Scientist: A loop phenylalanine stands out at this site on our target, a PRC-barrel domain containing protein from Streptosporangium.

The target sequence is: MTVENLWTYRAGVFEDESLSVIGFDVETTDGVIGTVDEESNVAGDSFVVADVGFLSFGKRVLLPAAAVTRIDPHARSVHFSLGKEEIEGAPEFDENTYRSPAYRARLDDHYGRLPVA

The starting nanobody is: QVQLVESGGGMVQPGGSLRLSCAASGFTSNIQAMSWVRRAPGKGPEWVSTIFWRRGSTNYADSVKGRFTISRDNAKNTLYLQMNSLKPEDTALYYCAAKVPGERPAHWGQGTQVTVSS

Here is the predicted structure of the unmutated complex.
Amino acid sequence: MTVENLWTYRAGVFEDESLSVIGFDVETTDGVIGTVDEESNVAGDSFVVADVGFLSFGKRVLLPAAAVTRIDPHARSVHFSLGKEEIEGAPEFDENTYRSPAYRARLDDHYGRLPVA
Amino acid sequence: QVQLVESGGGMVQPGGSLRLSCAASGFTSNIQAMSWVRRAPGKGPEWVSTIFWRRGSTNYADSVKGRFTISRDNAKNTLYLQMNSLKPEDTALYYCAAKVPGERPAHWGQGTQVTVSS
Repeated sequence: MTVENLWTYRAGVFEDESLSVIGFDVETTDGVIGTVDEESNVAGDSFVVADVGFLSFGKRVLLPAAAVTRIDPHARSVHFSLGKEEIEGAPEFDENTYRSPAYRARLDDHYGRLPVA
Repeated sequence: QVQLVESGGGMVQPGGSLRLSCAASGFTSNIQAMSWVRRAPGKGPEWVSTIFWRRGSTNYADSVKGRFTISRDNAKNTLYLQMNSLKPEDTALYYCAAKVPGERPAHWGQGTQVTVSS
């Protein structure tokens, strides 16, 4: 993944552009690890907010749209090119600060450094 | 109204087994996932295991992997935890939690005590 296109869905990922993925399972290369809590489909700022690591009592992470490889409406799952550790280790989402330049730089650093899966 | 009721706790010797149950009732929406979380004396909550309800996918904490098995009965909205090869460090109050779409925080039960000692 590259930082320049991190926040844009890959072509063909959505069958129906009006589809909401809130409540869908977050499927990783290592299996299901969480569920989608919130979404943004804003051009150039697209992502999902996932509730991962149920243990953290609402730990949530922001997952970039570019990491989504497939959306399966029948299975109600969003498939990511990332592994479990990469997603669970992502900078924690805070609804009050997630737009801050500091947080966004941490996201760019975290996702931009990852090997191509 | 929503209720989660845990049962099956008790005292057991090291190496023993217990099976916990959590009966869910009063849910008007589909349950997304259910989890077991434990709180040992003097410690904060520790996640044990989660089952994702629709597809039955499971995850476990490393500390219990291979010894504990989470399962469910969708028809009864009941969650189970089979605990084998119990150790003194497994002693804790075990809580059941349920996640429902669009609702935060998760729903929690009151817990069932598991004590592992000689």

Colleague: That is target Phe57, which rests against the nanobody's framework Pro45 and Trp108. Numbering is sequential along each chain, and edits are always on the nanobody. All structures and changes in binding here are predictions, not measurements.

Scientist: Are Gln32Leu and Arg104Asn likely to hurt the interaction?

Colleague: No, they are predicted to help, and this candidate becomes the baseline. In CDR1, position 32 trades a hydrogen bond to the target's Gly23 backbone for packing against Gly23 and Thr35. In CDR3, position 104 loses a salt bridge to target Asp37 but stops holding a positive charge beside target Arg60. Either edit could be responsible.

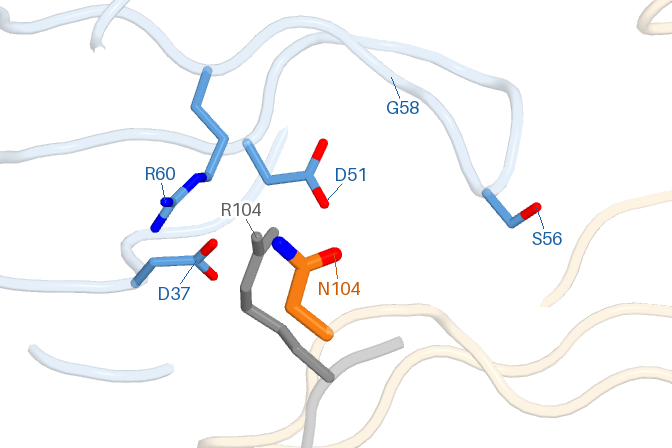
Arg104Asn, with the old side chain gray, the new one orange, and target residues including Asp37 and Arg60 blue. Each close-up shows one of several predicted models, with close polar atoms joined by dashes; the discussion ignores those that don't recur across predictions.

Scientist: Is Lys99Asp something I'd regret ordering?

Colleague: Probably; predicted binding gets far worse. Lys99 in CDR3 forms salt bridges with target Asp37 and Asp51. An aspartate would presumably repel both, and no reliable binding arrangement emerges.

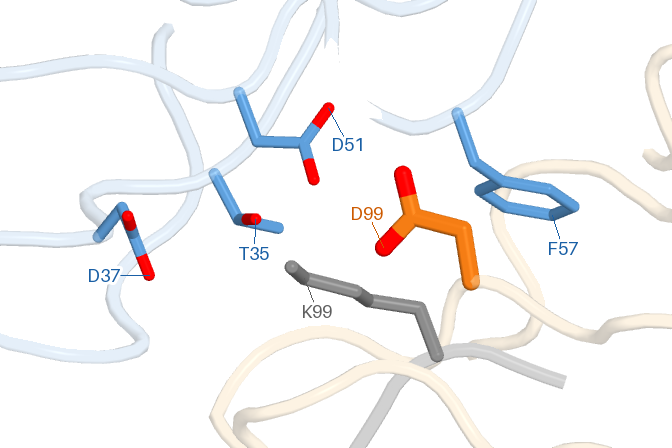
Lys99Asp, with target Asp37, Asp51 and Phe57.

Scientist: Would Thr50Ile with Phe52His make a stronger or weaker candidate?

Colleague: Much weaker, by the predictions. In CDR2, Thr50 touches target Phe54, while Phe52 lies along target Val32 through Thr35. A smaller, more polar histidine may cover that stretch poorly, but the candidate cannot be placed with confidence, and the isoleucine may share the blame.

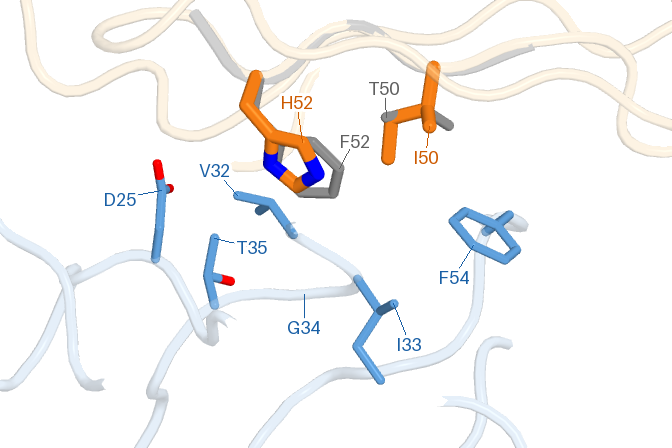
Thr50Ile and Phe52His on the earlier pose, with target Val32 through Thr35 and Phe54.

Scientist: If Arg54Gln were built, would it beat the baseline?

Colleague: It is expected to fall far short. Arg54 in CDR2 hydrogen-bonds to the target's His74 backbone and leans against target Arg76 despite their like charges. Losing those contacts may matter, but the new geometry is too uncertain to say.

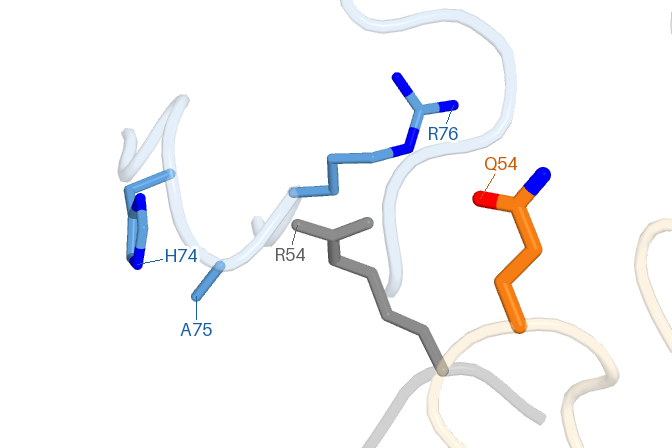
Arg54Gln, with target His74, Ala75 and Arg76.

Scientist: Would Ser57Ile with Asn104Ala harm binding?

Colleague: No, predicted binding stays about the same. Either side chain at CDR2 position 57 meets target Val32, and Asn104 has only a glancing contact with target Arg60 to lose. Elsewhere, nanobody Arg55 gains a salt bridge to target Asp25, while nanobody Asn59 leaves target Phe54. Neither edit is kept.

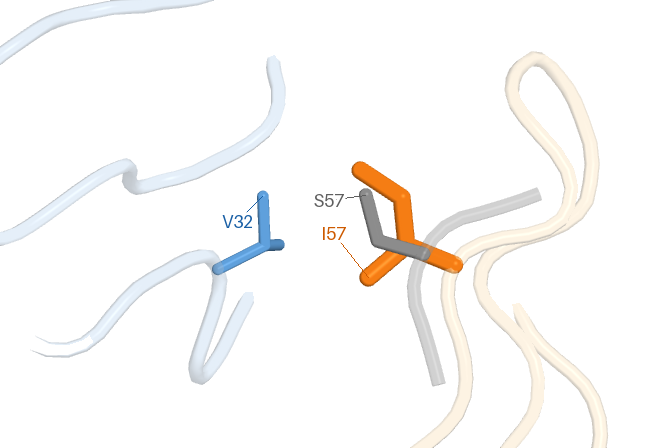
Ser57Ile, with target Val32.

Scientist: Would I regret ordering Arg54Asn with Lys99Glu?

Colleague: Probably; computed binding is far worse, with no dependable pose. Glutamate puts a negative charge where lysine pairs with target Asp37 and Asp51, a plausible cause. The effect of replacing Arg54, beside target His74 and Arg76, cannot be separated out.

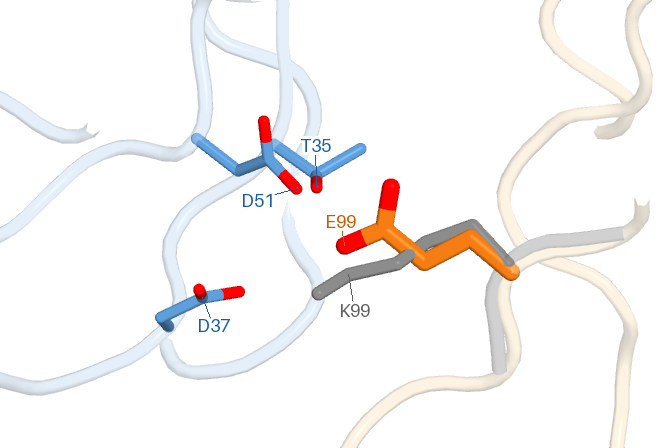
Lys99Glu on the earlier pose, with target Thr35, Asp37 and Asp51.

Scientist: Is the candidate with Pro101Leu and Asn104Arg stronger or weaker?

Colleague: Stronger, the predictions suggest, and it becomes the baseline. Pro101 in CDR3 has no lasting target contact, whereas leucine reaches target Ile22, a natural hydrophobic partner. The restored Arg104 lies against target Arg60 more fully than asparagine, despite the shared charge. Added packing from either edit may explain the gain.

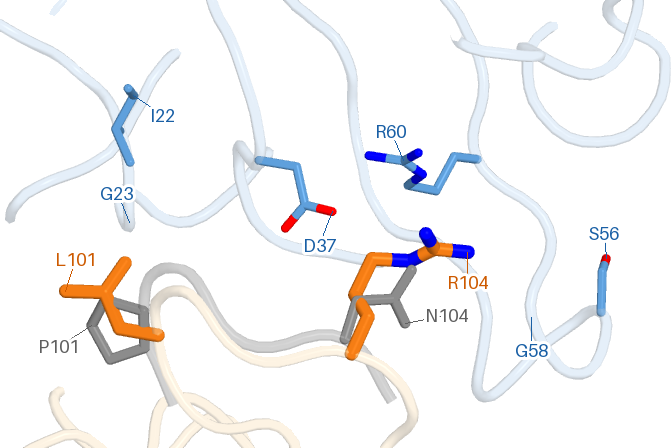
Pro101Leu and Asn104Arg, with target Ile22, Asp37 and Arg60.

Scientist: Would Lys99Tyr, once built, outdo this baseline?

Colleague: Probably not; its modelled binding is far poorer. Tyrosine is bulky and neutral, so it cannot reproduce the salt bridges to target Asp37 and Asp51. That may be why no convincing fit appears.

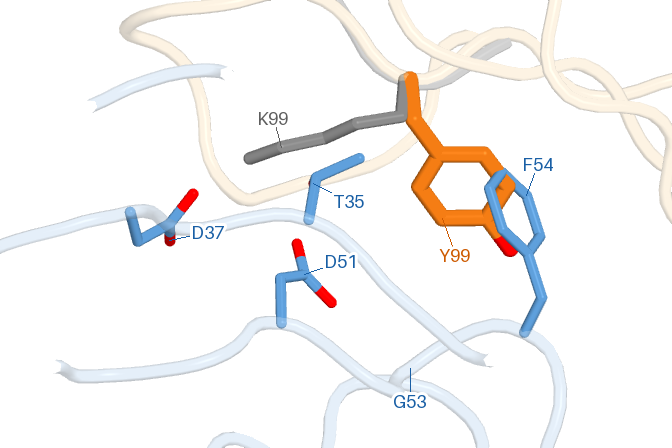
Lys99Tyr on the earlier pose, with target Asp37, Asp51 and Phe54.

Scientist: Is Pro105Asp likely to hurt?

Colleague: No, the interaction is predicted to stay much the same. Neither side chain at this CDR3 position keeps steady contact with the target. The salt bridge from nanobody Arg55 to target Asp25 appears again without evident benefit, and the baseline stands.

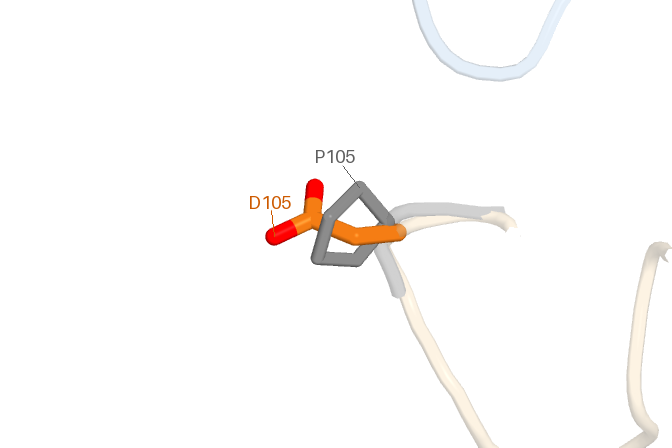
Pro105Asp, with no target residue close enough to draw.

Scientist: Is Arg54Gly an order I'd regret?

Colleague: Not really; expected binding is essentially unchanged, and the edit is not kept. Glycine only brushes target Asp25 and Ala75. It gives up arginine's packing against target Arg76 but also removes the like charge, and the two may cancel.

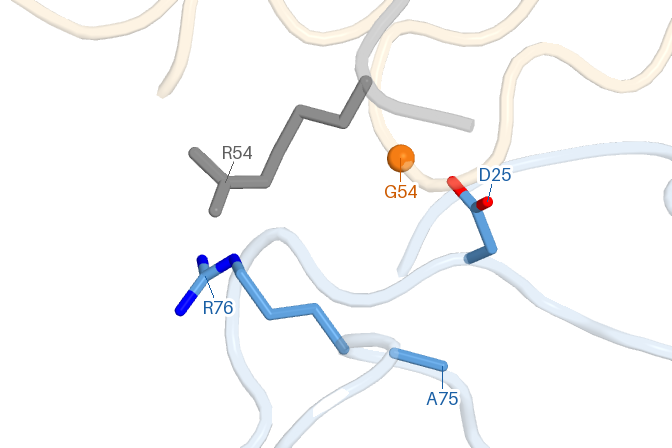
Arg54Gly, with target Asp25, Ala75 and Arg76.

Scientist: Would Lys99Met with Arg104Asn be stronger or weaker?

Colleague: Far weaker in the predictions, with no trustworthy placement. Methionine resembles lysine in shape but offers target Asp37 and Asp51 no charge. That seems the likelier cause, since an earlier baseline tolerates Asn104, though lost packing against target Arg60 could contribute.

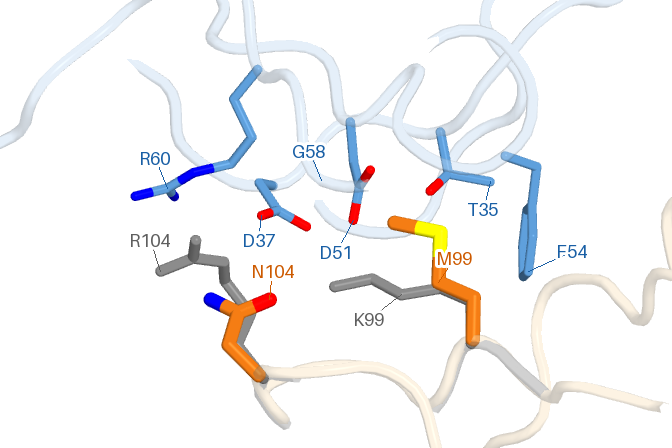
Lys99Met and Arg104Asn on the earlier pose, with target Asp37, Asp51 and Arg60.

Scientist: Assuming Thr50Phe with Ser57Met were built, would it beat the baseline?

Colleague: No, it is predicted to trail badly. Phe50 presses against target Phe54, which threonine only grazes, and Met57 keeps serine's contact with target Val32. The larger side chains might crowd the interface, but the contacts do not explain the loss.

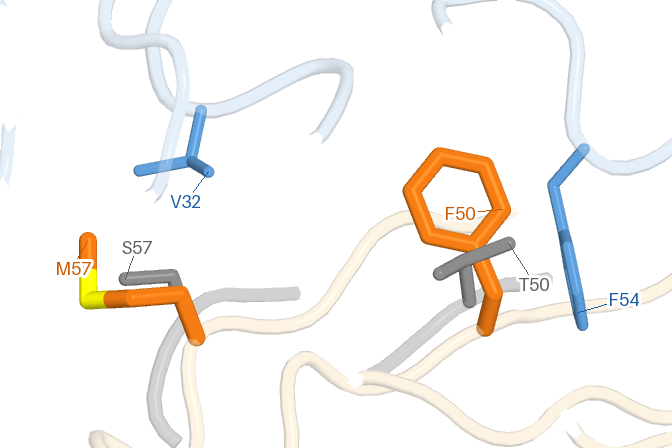
Thr50Phe and Ser57Met, with target Val32 and Phe54.

Scientist: Are Arg55Ile and Ala98Met likely to damage the interaction?

Colleague: No, it is modelled as about equal, and the baseline stays. CDR2 position 55 loses its salt bridge to target Glu27 and packing against target Ala75, leaving a faint touch on target Asp25. CDR3 position 98 has no steady target contact either way. Nanobody Arg54 regains its hydrogen bond to the target's His74 backbone, perhaps compensating.

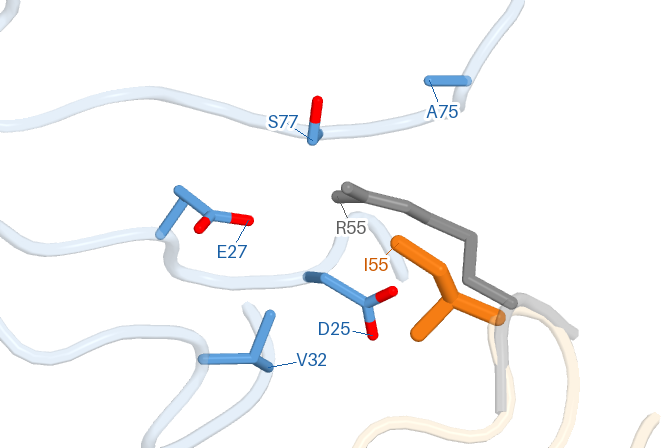
Arg55Ile, with target Asp25, Glu27 and Ala75.

Scientist: Would I regret choosing Arg55Tyr?

Colleague: Probably; predicted binding drops sharply. Tyrosine still meets target Ala75 and adds a hydrogen bond to the target's His74 backbone, but loses the bridge to target Glu27. The isoleucine candidate tolerates that loss, so the ring's bulk may be the difficulty.

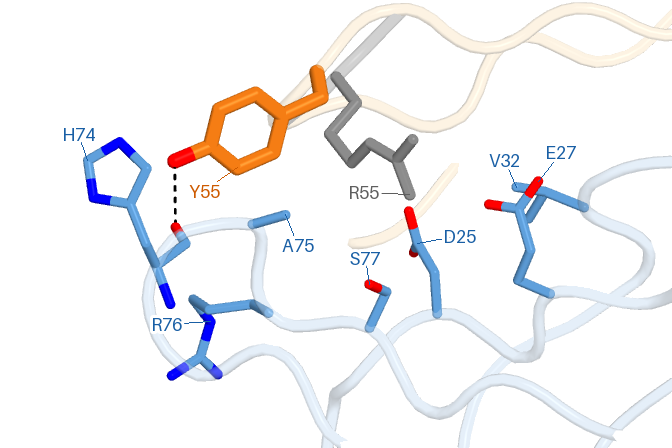
Arg55Tyr, with target Glu27, His74 and Ala75.

Scientist: Do Lys99His and Arg104Tyr give a stronger or weaker candidate?

Colleague: A much weaker one, as computed. His99 makes a hydrogen bond to target Asp51 in place of lysine's salt bridges. Tyr104 stays against target Arg60 without the like charge and hydrogen-bonds to the target's Gly58 backbone. Those contacts look favorable, so suspicion falls on position 99, though neither edit is isolated.

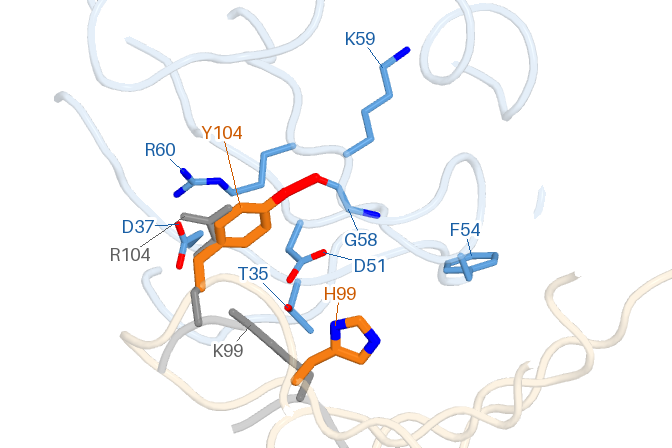
Lys99His and Arg104Tyr, with target Asp37, Asp51, Gly58 and Arg60.

Scientist: Would a candidate built with Phe52Leu and Asn59Ser beat the baseline?

Colleague: It is expected to fall far behind, and its position on the target is uncertain. Leucine lacks the flat ring that covers target Val32 through Thr35. Serine may be too short for the hydrogen bond that CDR2's Asn59 makes to the target's Val32 backbone. Either could matter.

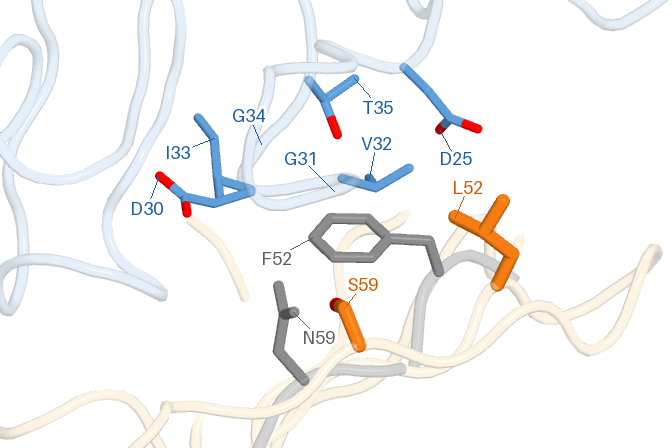
Phe52Leu and Asn59Ser on the earlier pose, with target Val32 through Thr35.

Scientist: Is Arg54Asn alone likely to hurt?

Colleague: No, it is predicted to help, and it becomes the baseline. Asparagine removes the like charge beside target Arg76 and hydrogen-bonds to the target's Arg76, Asp25 and Gly23 backbone. Nanobody Arg55 also gains a bridge to target Asp25. Since glutamine fares so poorly, albeit on an earlier baseline, the amide's reach probably matters. This also points to Lys99Glu as the problem in the earlier pairing.

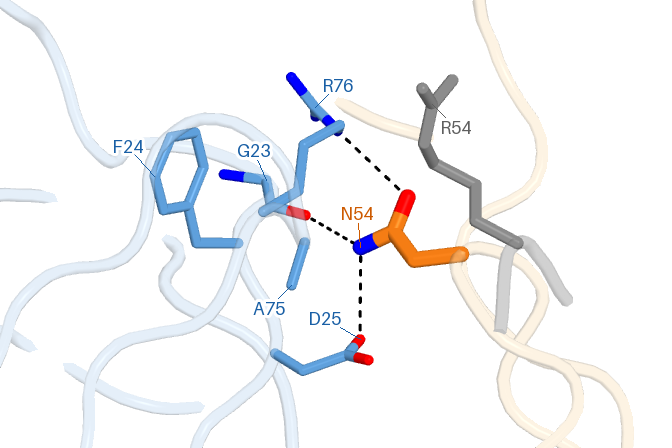
Arg54Asn, with target Gly23, Asp25 and Arg76.

Scientist: Are Asn59Phe and Lys99Leu a pair I'd regret ordering?

Colleague: Probably; modelled binding is far worse, and no credible complex results. Leucine cannot pair with target Asp37 and Asp51 as lysine does. Phenylalanine adds bulk where Asn59 now meets target Phe54, but its share of the loss is unknown.

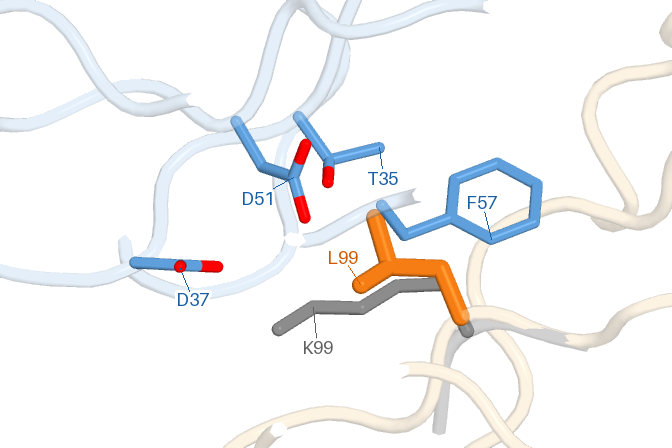
Lys99Leu on the earlier pose, with target Asp37, Asp51 and Phe57.

Scientist: Which candidate is best overall?

Colleague: The one carrying Gln32Leu, Arg54Asn and Pro101Leu, which is predicted to bind far better than the start, with a confidently modelled interface.

Its sequence is: QVQLVESGGGMVQPGGSLRLSCAASGFTSNILAMSWVRRAPGKGPEWVSTIFWNRGSTNYADSVKGRFTISRDNAKNTLYLQMNSLKPEDTALYYCAAKVLGERPAHWGQGTQVTVSS

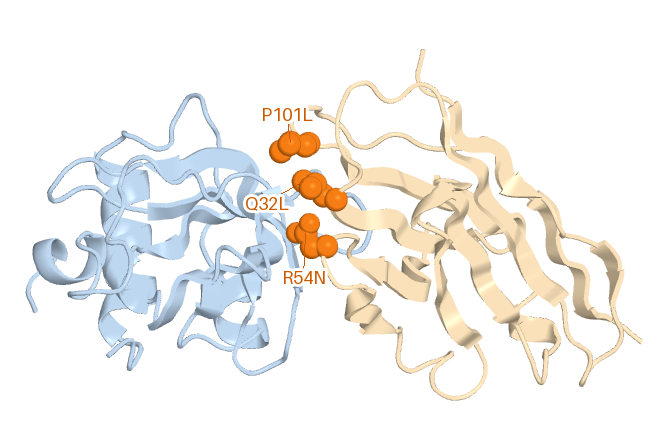
The final complex, with the target pale blue, the nanobody pale orange, and side chains that differ from the start as orange spheres.

Scientist: So what does this target want from a binder?

Colleague: Above all, the predictions favor lysine at position 99, facing target Asp37 and Asp51; every candidate replacing it does far worse. They also favor a short amide at 54, bonding to target Gly23, Asp25 and Arg76. Paired edits give less direct support to Phe52 along target Val32 through Thr35, and to leucines at 32 and 101. In the best design, target Phe57 lies against the nanobody's Lys99 and its small Ala33, Ser35, Ala97 and Ala106, while framework Trp47 covers target Phe54 and Leu55.

The predictions argue against acidic or neutral residues at 99, glutamine at 54 and tyrosine at 55. Less certainly, they also argue against enlarging Thr50 or replacing the ring of Phe52.